# Mutating a minibinder against holo-[acyl-carrier-protein] synthase

The target is holo-[acyl-carrier-protein] synthase.

Target sequence: MIVGTGTDLTEIDRIANSIERFGERFLQRIYTAGEIHYCLKKKNSAESLAARFAAKEAGAKALGTGIAKGVSWQEIEVTHLPGGRPAVRFHGRAAERAAAMGVTSSHLSLSHSRAMAIATVILESH

Starting binder sequence: SDEEEEAEQLRKGPVWVRIRDGRAILIMRAGDRFVRIPLNVEDARRRLRILERYAGPDDPEGLRRARRRLREYLREQEAAQQ

Computed backbone of the complex, before any changes:
Amino acid sequence: MIVGTGTDLTEIDRIANSIERFGERFLQRIYTAGEIHYCLKKKNSAESLAARFAAKEAGAKALGTGIAKGVSWQEIEVTHLPGGRPAVRFHGRAAERAAAMGVTSSHLSLSHSRAMAIATVILESH
Amino acid sequence: SDEEEEAEQLRKGPVWVRIRDGRAILIMRAGDRFVRIPLNVEDARRRLRILERYAGPDDPEGLRRARRRLREYLREQEAAQQ
């Protein structure tokens, strides 16, 4: 049974501008160290960072909290499964919320164009 | 020129570090442009620790060179404080 869904669109230039304005403080506030390192390996690092920003927003929408009520950006983490497929993992308050909703499975899909990144999160209870 | 150097560095990877006027600058690709992030010494140390922690054989050459340049920069900064 689907118990939560979220989708977010993020402008890649919004992320690039935030990095330019706030530098390392922006990166460290929003992303985990692992997420930053993964994205710095990619041909377009800002595009990969924007996709993860969208994933965190989408995950927060799927939880019904937003990035609010004690749920922080880094508590919604993009990771990778064997074979390289992206996945979402919840920590801290985000994990507590997911548990309260009965979430047993989560699914993440990422895509992008030149200007935009999109993420969709689906939360299931079995 | 700076434009020619940037083009050469981009061929080695989309992320690199430039040392200019005693400052480390992290440069990354953002679509059709580049974003430049000045790093103070504390930021440079933190970035180097993460790059070393997550270093792997699949790192592009630009990232490997960025790691080396941060090491050199920090050694120079330590020497200047003695």

All structures and changes in binding described here are computed predictions, and none has been measured.

## 1. P14A and A55L

The mutant carrying P14A and A55L ranks about level with the starting design, which remains the template. Binder Pro14, in a loop, rests against target Lys43, whereas alanine finds no lasting partner. Loop position 55 only grazes target His37, as either alanine or leucine. Elsewhere, gains and losses may cancel: for example, binder Asp59 gains a salt bridge to target Lys41, while binder Arg29 loses its backbone hydrogen bond to target Ala46.

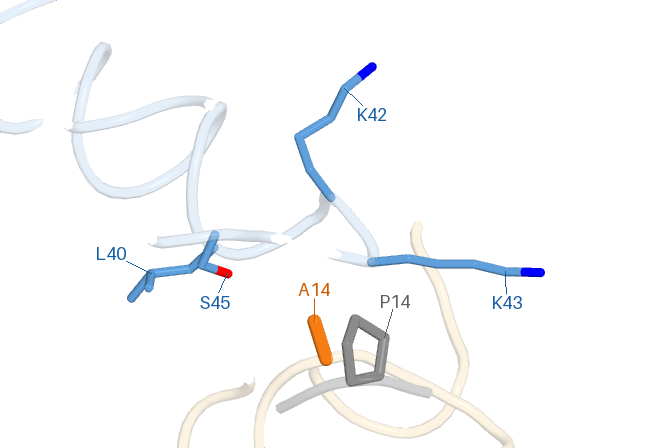
P14A is shown near target Leu40 and Lys43, with the old side chain gray, the new one orange and target residues blue. Throughout, dashed lines are the polar contacts of just the one model drawn; a bond that most other predictions lack is treated as absent in the text.

## 2. I37E and Y54G

Together, I37E and Y54G are predicted to impair binding severely. In the template, Ile37 on the binder's third strand lies against target Ile19 and Gly23, and Tyr54 on its second helix covers target Ala33, Gly34 and His37. The mutant cannot be placed reliably on the target. A charge on a nonpolar patch and the loss of an aromatic ring are both plausible causes, and neither mutation is kept.

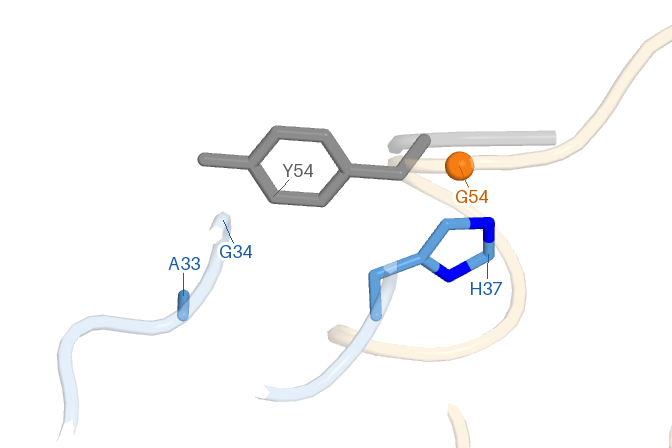
Y54G is overlaid on the template's pose beside target Ala33, Gly34 and His37.

## 3. I25V and R47M

With I25V and R47M, the modelled interaction gets much weaker, so the template stays. Methionine cannot keep the salt bridge from binder Arg47, on the second helix, to target Glu24. Binder Ile25, on the second strand, has no persistent target contact, so shortening it might act through the binder's own fold. No dependable model of the complex emerges, and the effects cannot be separated.

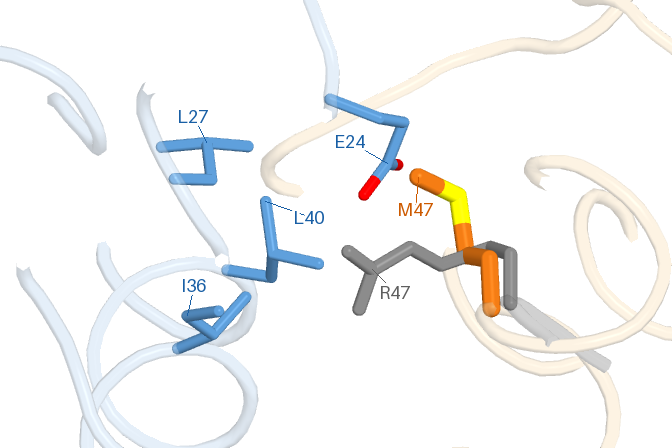
R47M is superimposed on the template's pose near target Glu24, Leu27, Ile36 and Leu40.

## 4. E6D, D43Q and R47M

The combination of E6D, D43Q and R47M is predicted to boost binding greatly, and it becomes the template. Binder Met47 exchanges the arginine's salt bridge with target Glu24 for nonpolar contact with target Ile36. On the same helix, binder Gln43 lies against Glu24 as the aspartate did, but without a negative charge. Position 6, in the binder's first helix, has no stable target contact in either form.

R47M also appears in mutant 3, so it does not decide the outcome alone. One reading is that the arginine becomes dispensable once the nearby acid at position 43 is neutralized; another is that I25V causes the earlier loss.

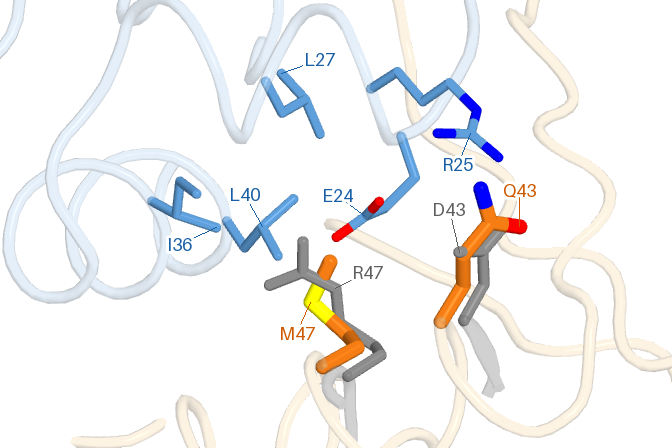
R47M and D43Q appear with target Glu24, Arg25 and Ile36.

## 5. I50E and D58F

Introducing I50E and D58F gives a mutant that ranks far lower than the new template and is set aside. Binder Ile50, on the second helix, nestles against target Ala33, Ile36 and His37, while binder loop residue Asp58 has no steady partner in this template. The mutant's position on the target is uncertain. The cost of stripping water from a glutamate in that largely nonpolar site is a likely reason, although D58F may contribute.

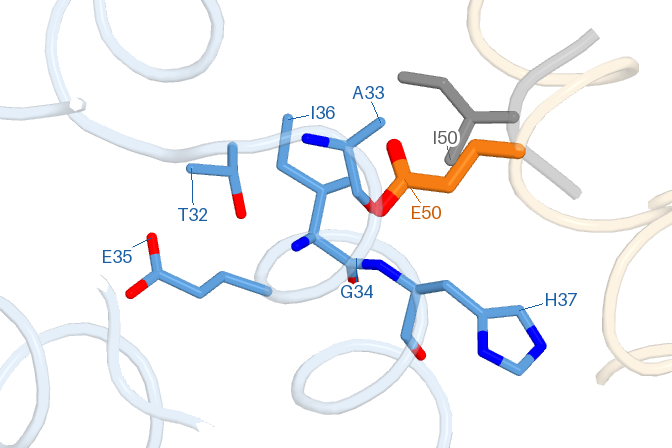
I50E is laid onto the template's pose among target Ala33, Ile36 and His37.

## 6. Q43E and G56D

Q43E with G56D is predicted to diminish binding, and the template is retained. Binder Glu43 still touches target Glu24, but replacing an amide with a carboxylate brings like charges together. Binder loop position 56 makes no lasting contact as glycine or aspartate. Repulsion at position 43 is therefore the more direct explanation, though losing glycine could also strain the loop.

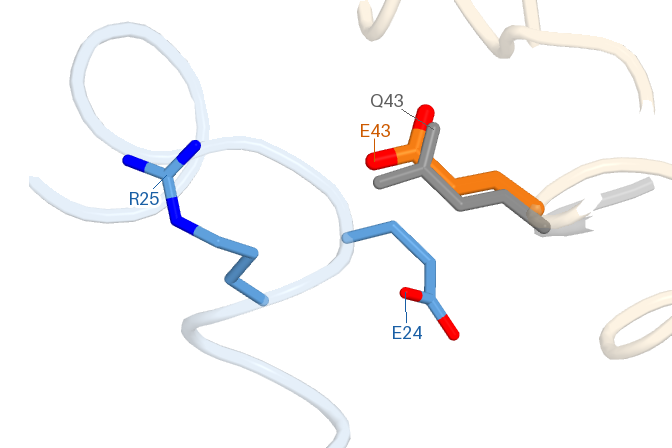
Q43E is drawn beside target Glu24 and Arg25.

## 7. L51F and D58Y

The modelled interaction becomes far weaker with L51F and D58Y, and both are dropped. Leu51, on the binder's second helix, only brushes target His37 and Leu40, and binder Asp58 holds no regular contact. These sparse contacts do not explain so large a loss, and the mutant has no trustworthy bound structure. A rigid phenyl ring may simply fit poorly at position 51.

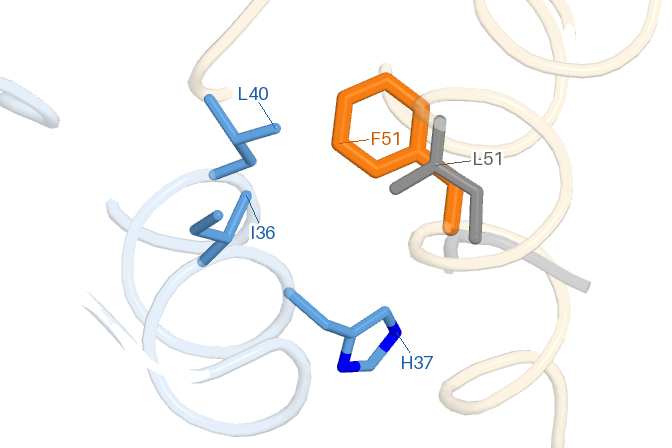
L51F is overlaid on the template's pose near target Ile36, His37 and Leu40.

## 8. I25V, M28L and Q43D

The triple mutant I25V, M28L and Q43D ranks much lower and is not carried forward. In the template, Met28 on the second strand leans on target Ser45, and binder Gln43 on target Glu24; the mutant's own contacts cannot be assigned reliably. Restoring Asp43 would return an acid to the vicinity of Glu24, now without binder Arg47 to offset it. I25V again accompanies a large loss, however, and an effect of M28L cannot be excluded.

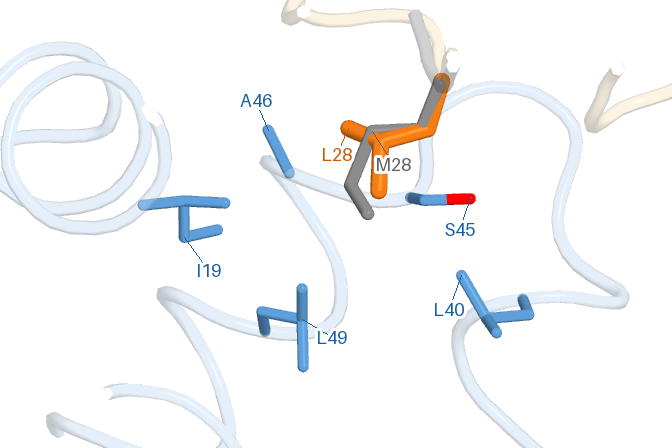
M28L is shown with target Ile19, Leu40, Ser45, Ala46 and Leu49.

## 9. R29V, R46Y and Y54Q

R29V, R46Y and Y54Q are jointly predicted to impair binding greatly, leaving the template unchanged. There, binder Arg46 forms a salt bridge with target Glu24, which tyrosine cannot reproduce, and binder Tyr54 offers target Ala33, Gly34 and His37 a broader face than glutamine could. Binder Arg29 bonds to target Ala46 through its backbone, as valine could in principle. With no credible placement for the mutant, the lost charge and ring are only suspects.

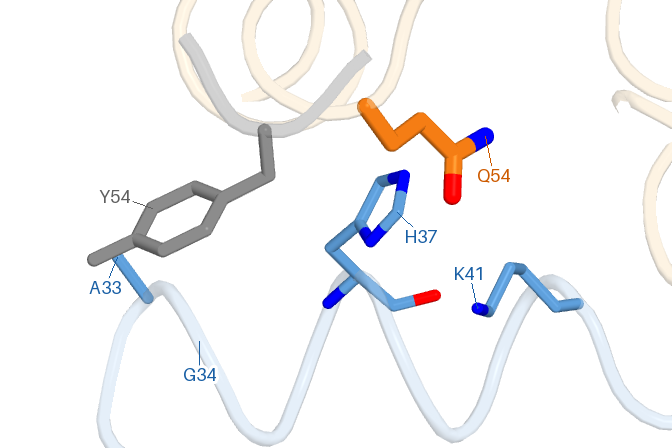
Y54Q is superimposed on the template's pose beside target Ala33, Gly34 and His37.

## 10. A55V and P60I

Pairing A55V with P60I makes the modelled interaction much weaker, and the pair is discarded. Both are binder loop positions: Ala55 skims target His37, and Pro60 sits against target Lys41. Proline restricts the backbone, and valine adds bulk close to it, so either mutation might reshape the loop. The mutant's binding mode is too uncertain to confirm this.

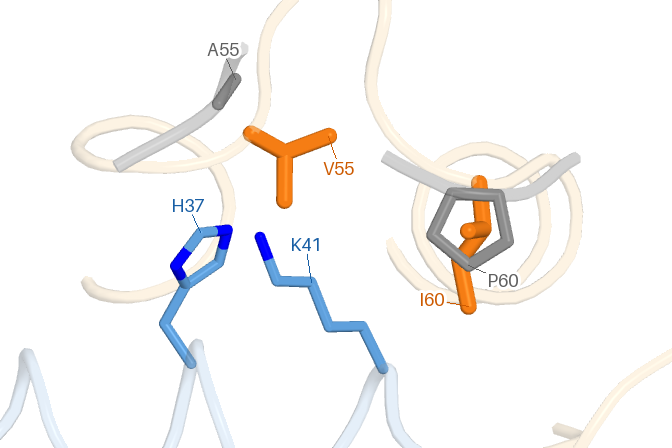
P60I and A55V appear with target His37 and Lys41.

## 11. M28I and L51M

M28I and L51M together are predicted to improve binding, and this mutant becomes the template. Binder Ile28 meets target Ser45 as methionine did, and binder Met51 touches target His37 and Leu40 as lightly as leucine did. The unchanged partners leave the gain unexplained. Isoleucine's preference for strands or methionine's flexibility may refine the fit, but neither mutation is tested alone.

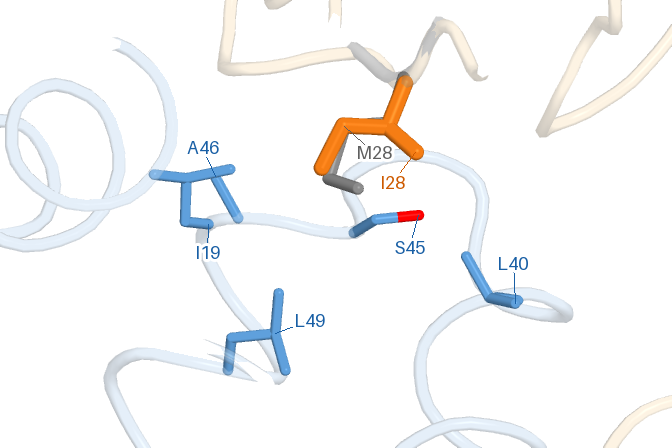
M28I is drawn near target Ser45, Ala46 and Leu49.

## 12. R11D, Q43Y and M51S

With R11D, Q43Y and M51S, the mutant ranks far lower, and the template stands. In it, binder Gln43 now hydrogen-bonds to target Glu24, a geometry that bulky tyrosine may be unable to match. Serine removes most of the binder side chain near target His37 and Leu40, and R11D reverses a first-helix charge in glancing contact with target Lys43. The complex cannot be modelled with confidence, so the cause remains open.

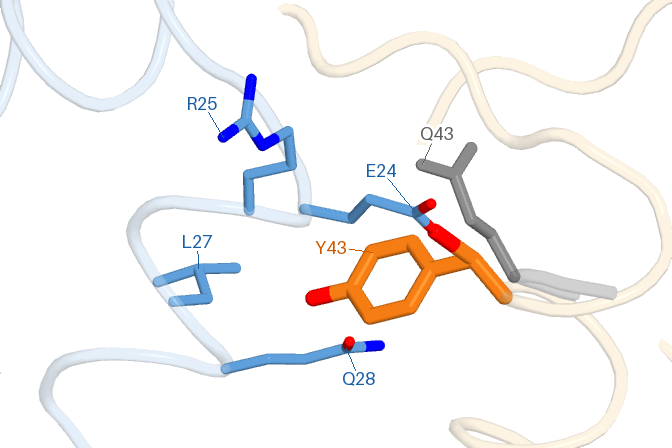
Q43Y is shown with target Glu24, Arg25, Leu27 and Gln28.

## 13. Q43E and R46S

Combining Q43E and R46S is predicted to diminish binding sharply, and neither is adopted. Binder Glu43 loses the glutamine's hydrogen bond and sets a negative charge next to target Glu24. Binder Ser46 hydrogen-bonds to target Gln28, but the arginine's salt bridge to Glu24 is gone, and binder Ile37 also loses touch with Glu24. The drop is larger than in mutant 6, which shares Q43E, suggesting that an added acid costs more when the neighboring positive charge goes too.

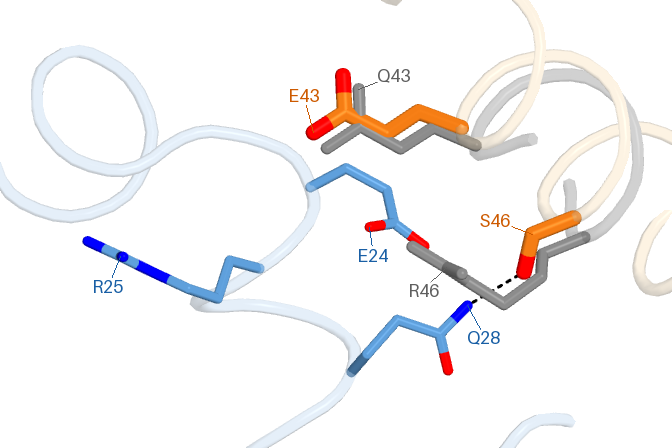
Q43E and R46S are pictured with target Glu24, Arg25 and Gln28.

## 14. M51Q and Y54R

The modelled interaction gets far weaker on introducing M51Q and Y54R, so the template is kept. The local contacts give little hint why: binder Arg54 retains the tyrosine's partners, target Ala33, Gly34 and His37, and binder Gln51 engages His37 more fully than methionine did. Losses appear elsewhere, as binder Arg29 gives up its backbone hydrogen bond to target Ser45, binder Arg33 its salt bridge to target Asp13, and binder Ile50 its contact with His37. The more polar side chains may shift the way the whole binder sits.

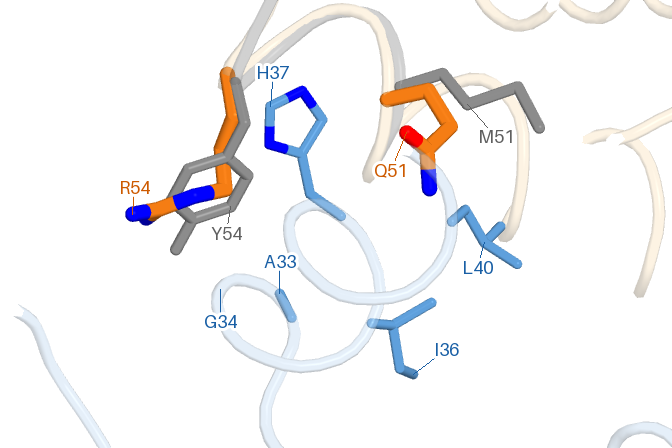
Y54R and M51Q appear beside target Ala33, Gly34, His37 and Leu40.

## 15. V35A and Q43K

The V35A and Q43K mutant ranks much lower and is rejected. Val35, on the binder's third strand, spans target Ala16, Ile19 and Glu20, whereas alanine reaches only Glu20. Binder Lys43 might seem a natural partner for target Glu24, yet it lies alongside without a salt bridge, loses the glutamine's hydrogen bond and approaches the positive target Arg25. Reduced nonpolar contact and charge repulsion probably both contribute.

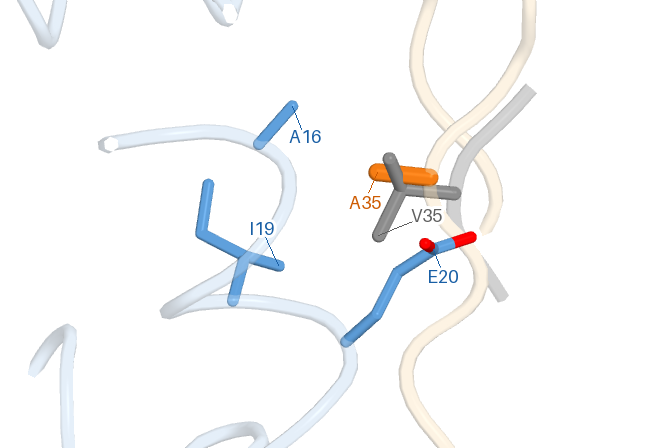
V35A is shown against target Ala16, Ile19 and Glu20.

## 16. A30T, R46H and I50V

Taken together, A30T, R46H and I50V are predicted to impair binding heavily, and none is retained. The mutant has no reliable bound arrangement, so the clues come from the template. Histidine, shorter and mostly neutral, is unlikely to preserve binder Arg46's salt bridge to target Glu24. Valine trims the binder side chain facing target Ala33, Ile36 and His37, while threonine may crowd the spot where binder Ala30 just reaches target Ala16, Asn44 and Ala46.

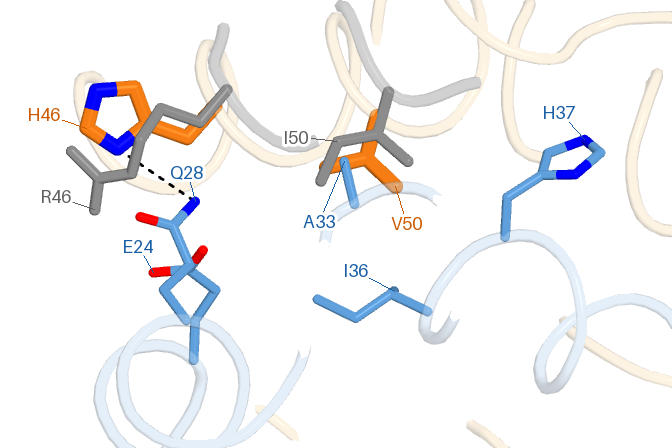
I50V and R46H are drawn with target Glu24, Gln28, Ala33, Ile36 and His37.

## 17. R29Y, I37T and L39Y

R29Y, I37T and L39Y leave the modelled interaction much weaker and are not kept. Binder Tyr29 removes a positive charge near target Lys43, but loses the backbone hydrogen bonds to target Ser45 and Ala46. Binder Thr37 keeps its contact with target Gly23 and hydrogen-bonds to the backbone of target Ile19, yet lacks isoleucine's packing against Ile19 and target Glu24. Binder Tyr39 touches Glu24 as leucine did. The backbone hydrogen bond from binder Gly31 to target Asn44 also disappears, suggesting a loosened hold on this target loop.

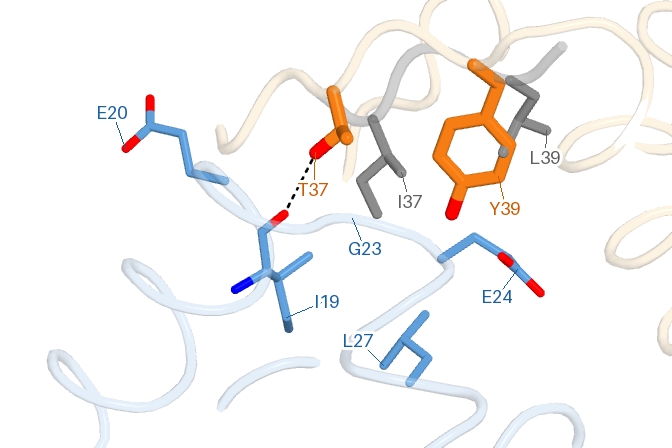
I37T and L39Y are shown near target Ile19, Gly23 and Glu24.

## The resulting design

The best design overall is mutant 11, which carries E6D, M28I, D43Q, R47M and L51M. It ranks far higher than the starting binder, and its interface is predicted with confidence.

Final binder sequence: SDEEEDAEQLRKGPVWVRIRDGRAILIIRAGDRFVRIPLNVEQARRMLRIMERYAGPDDPEGLRRARRRLREYLREQEAAQQ

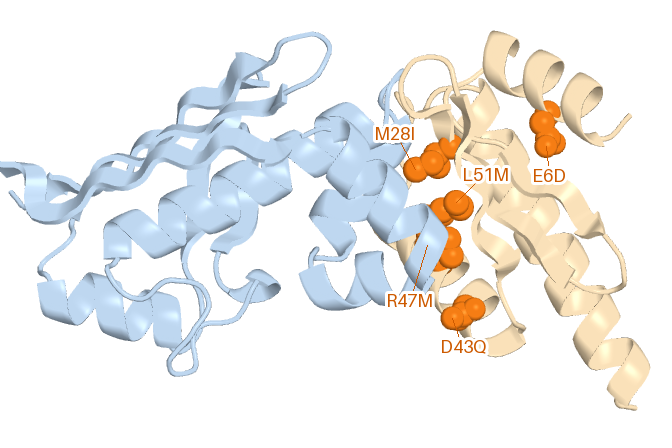
The final complex is shown with the target pale blue, the binder pale orange and the side chains that differ from the start as orange spheres.

## What the target wants from a binder

Because the mutations come in groups, preferences at single positions are inferences. The predictions favor nonpolar side chains against the target's helices: binder Val35 and Ile37 around target Ile19, and binder Ile50 and aromatic Tyr54 over target Ala33 and His37. Around target Glu24, they favor a neutral hydrogen-bond donor, binder Gln43, with a positive partner, binder Arg46. Methionine suits binder position 47 in that setting.

The favored design also holds the target loop at Asn44 and Ser45, and the adjoining Ala46, through the backbone of binder Arg29 and Gly31. Binder Arg33 pairs with target Asp13 and Glu20, binder Pro60 rests on target Lys41, and binder Ile28 and Met51 are preferred as a pair.

The predictions argue against either charge at binder position 43, where an acid meets target Glu24 and a base meets target Arg25. They also disfavor mutants that remove binder Arg46, or that make binder positions 35, 37, 50 and 54 smaller or more polar, even when a new hydrogen bond appears in exchange.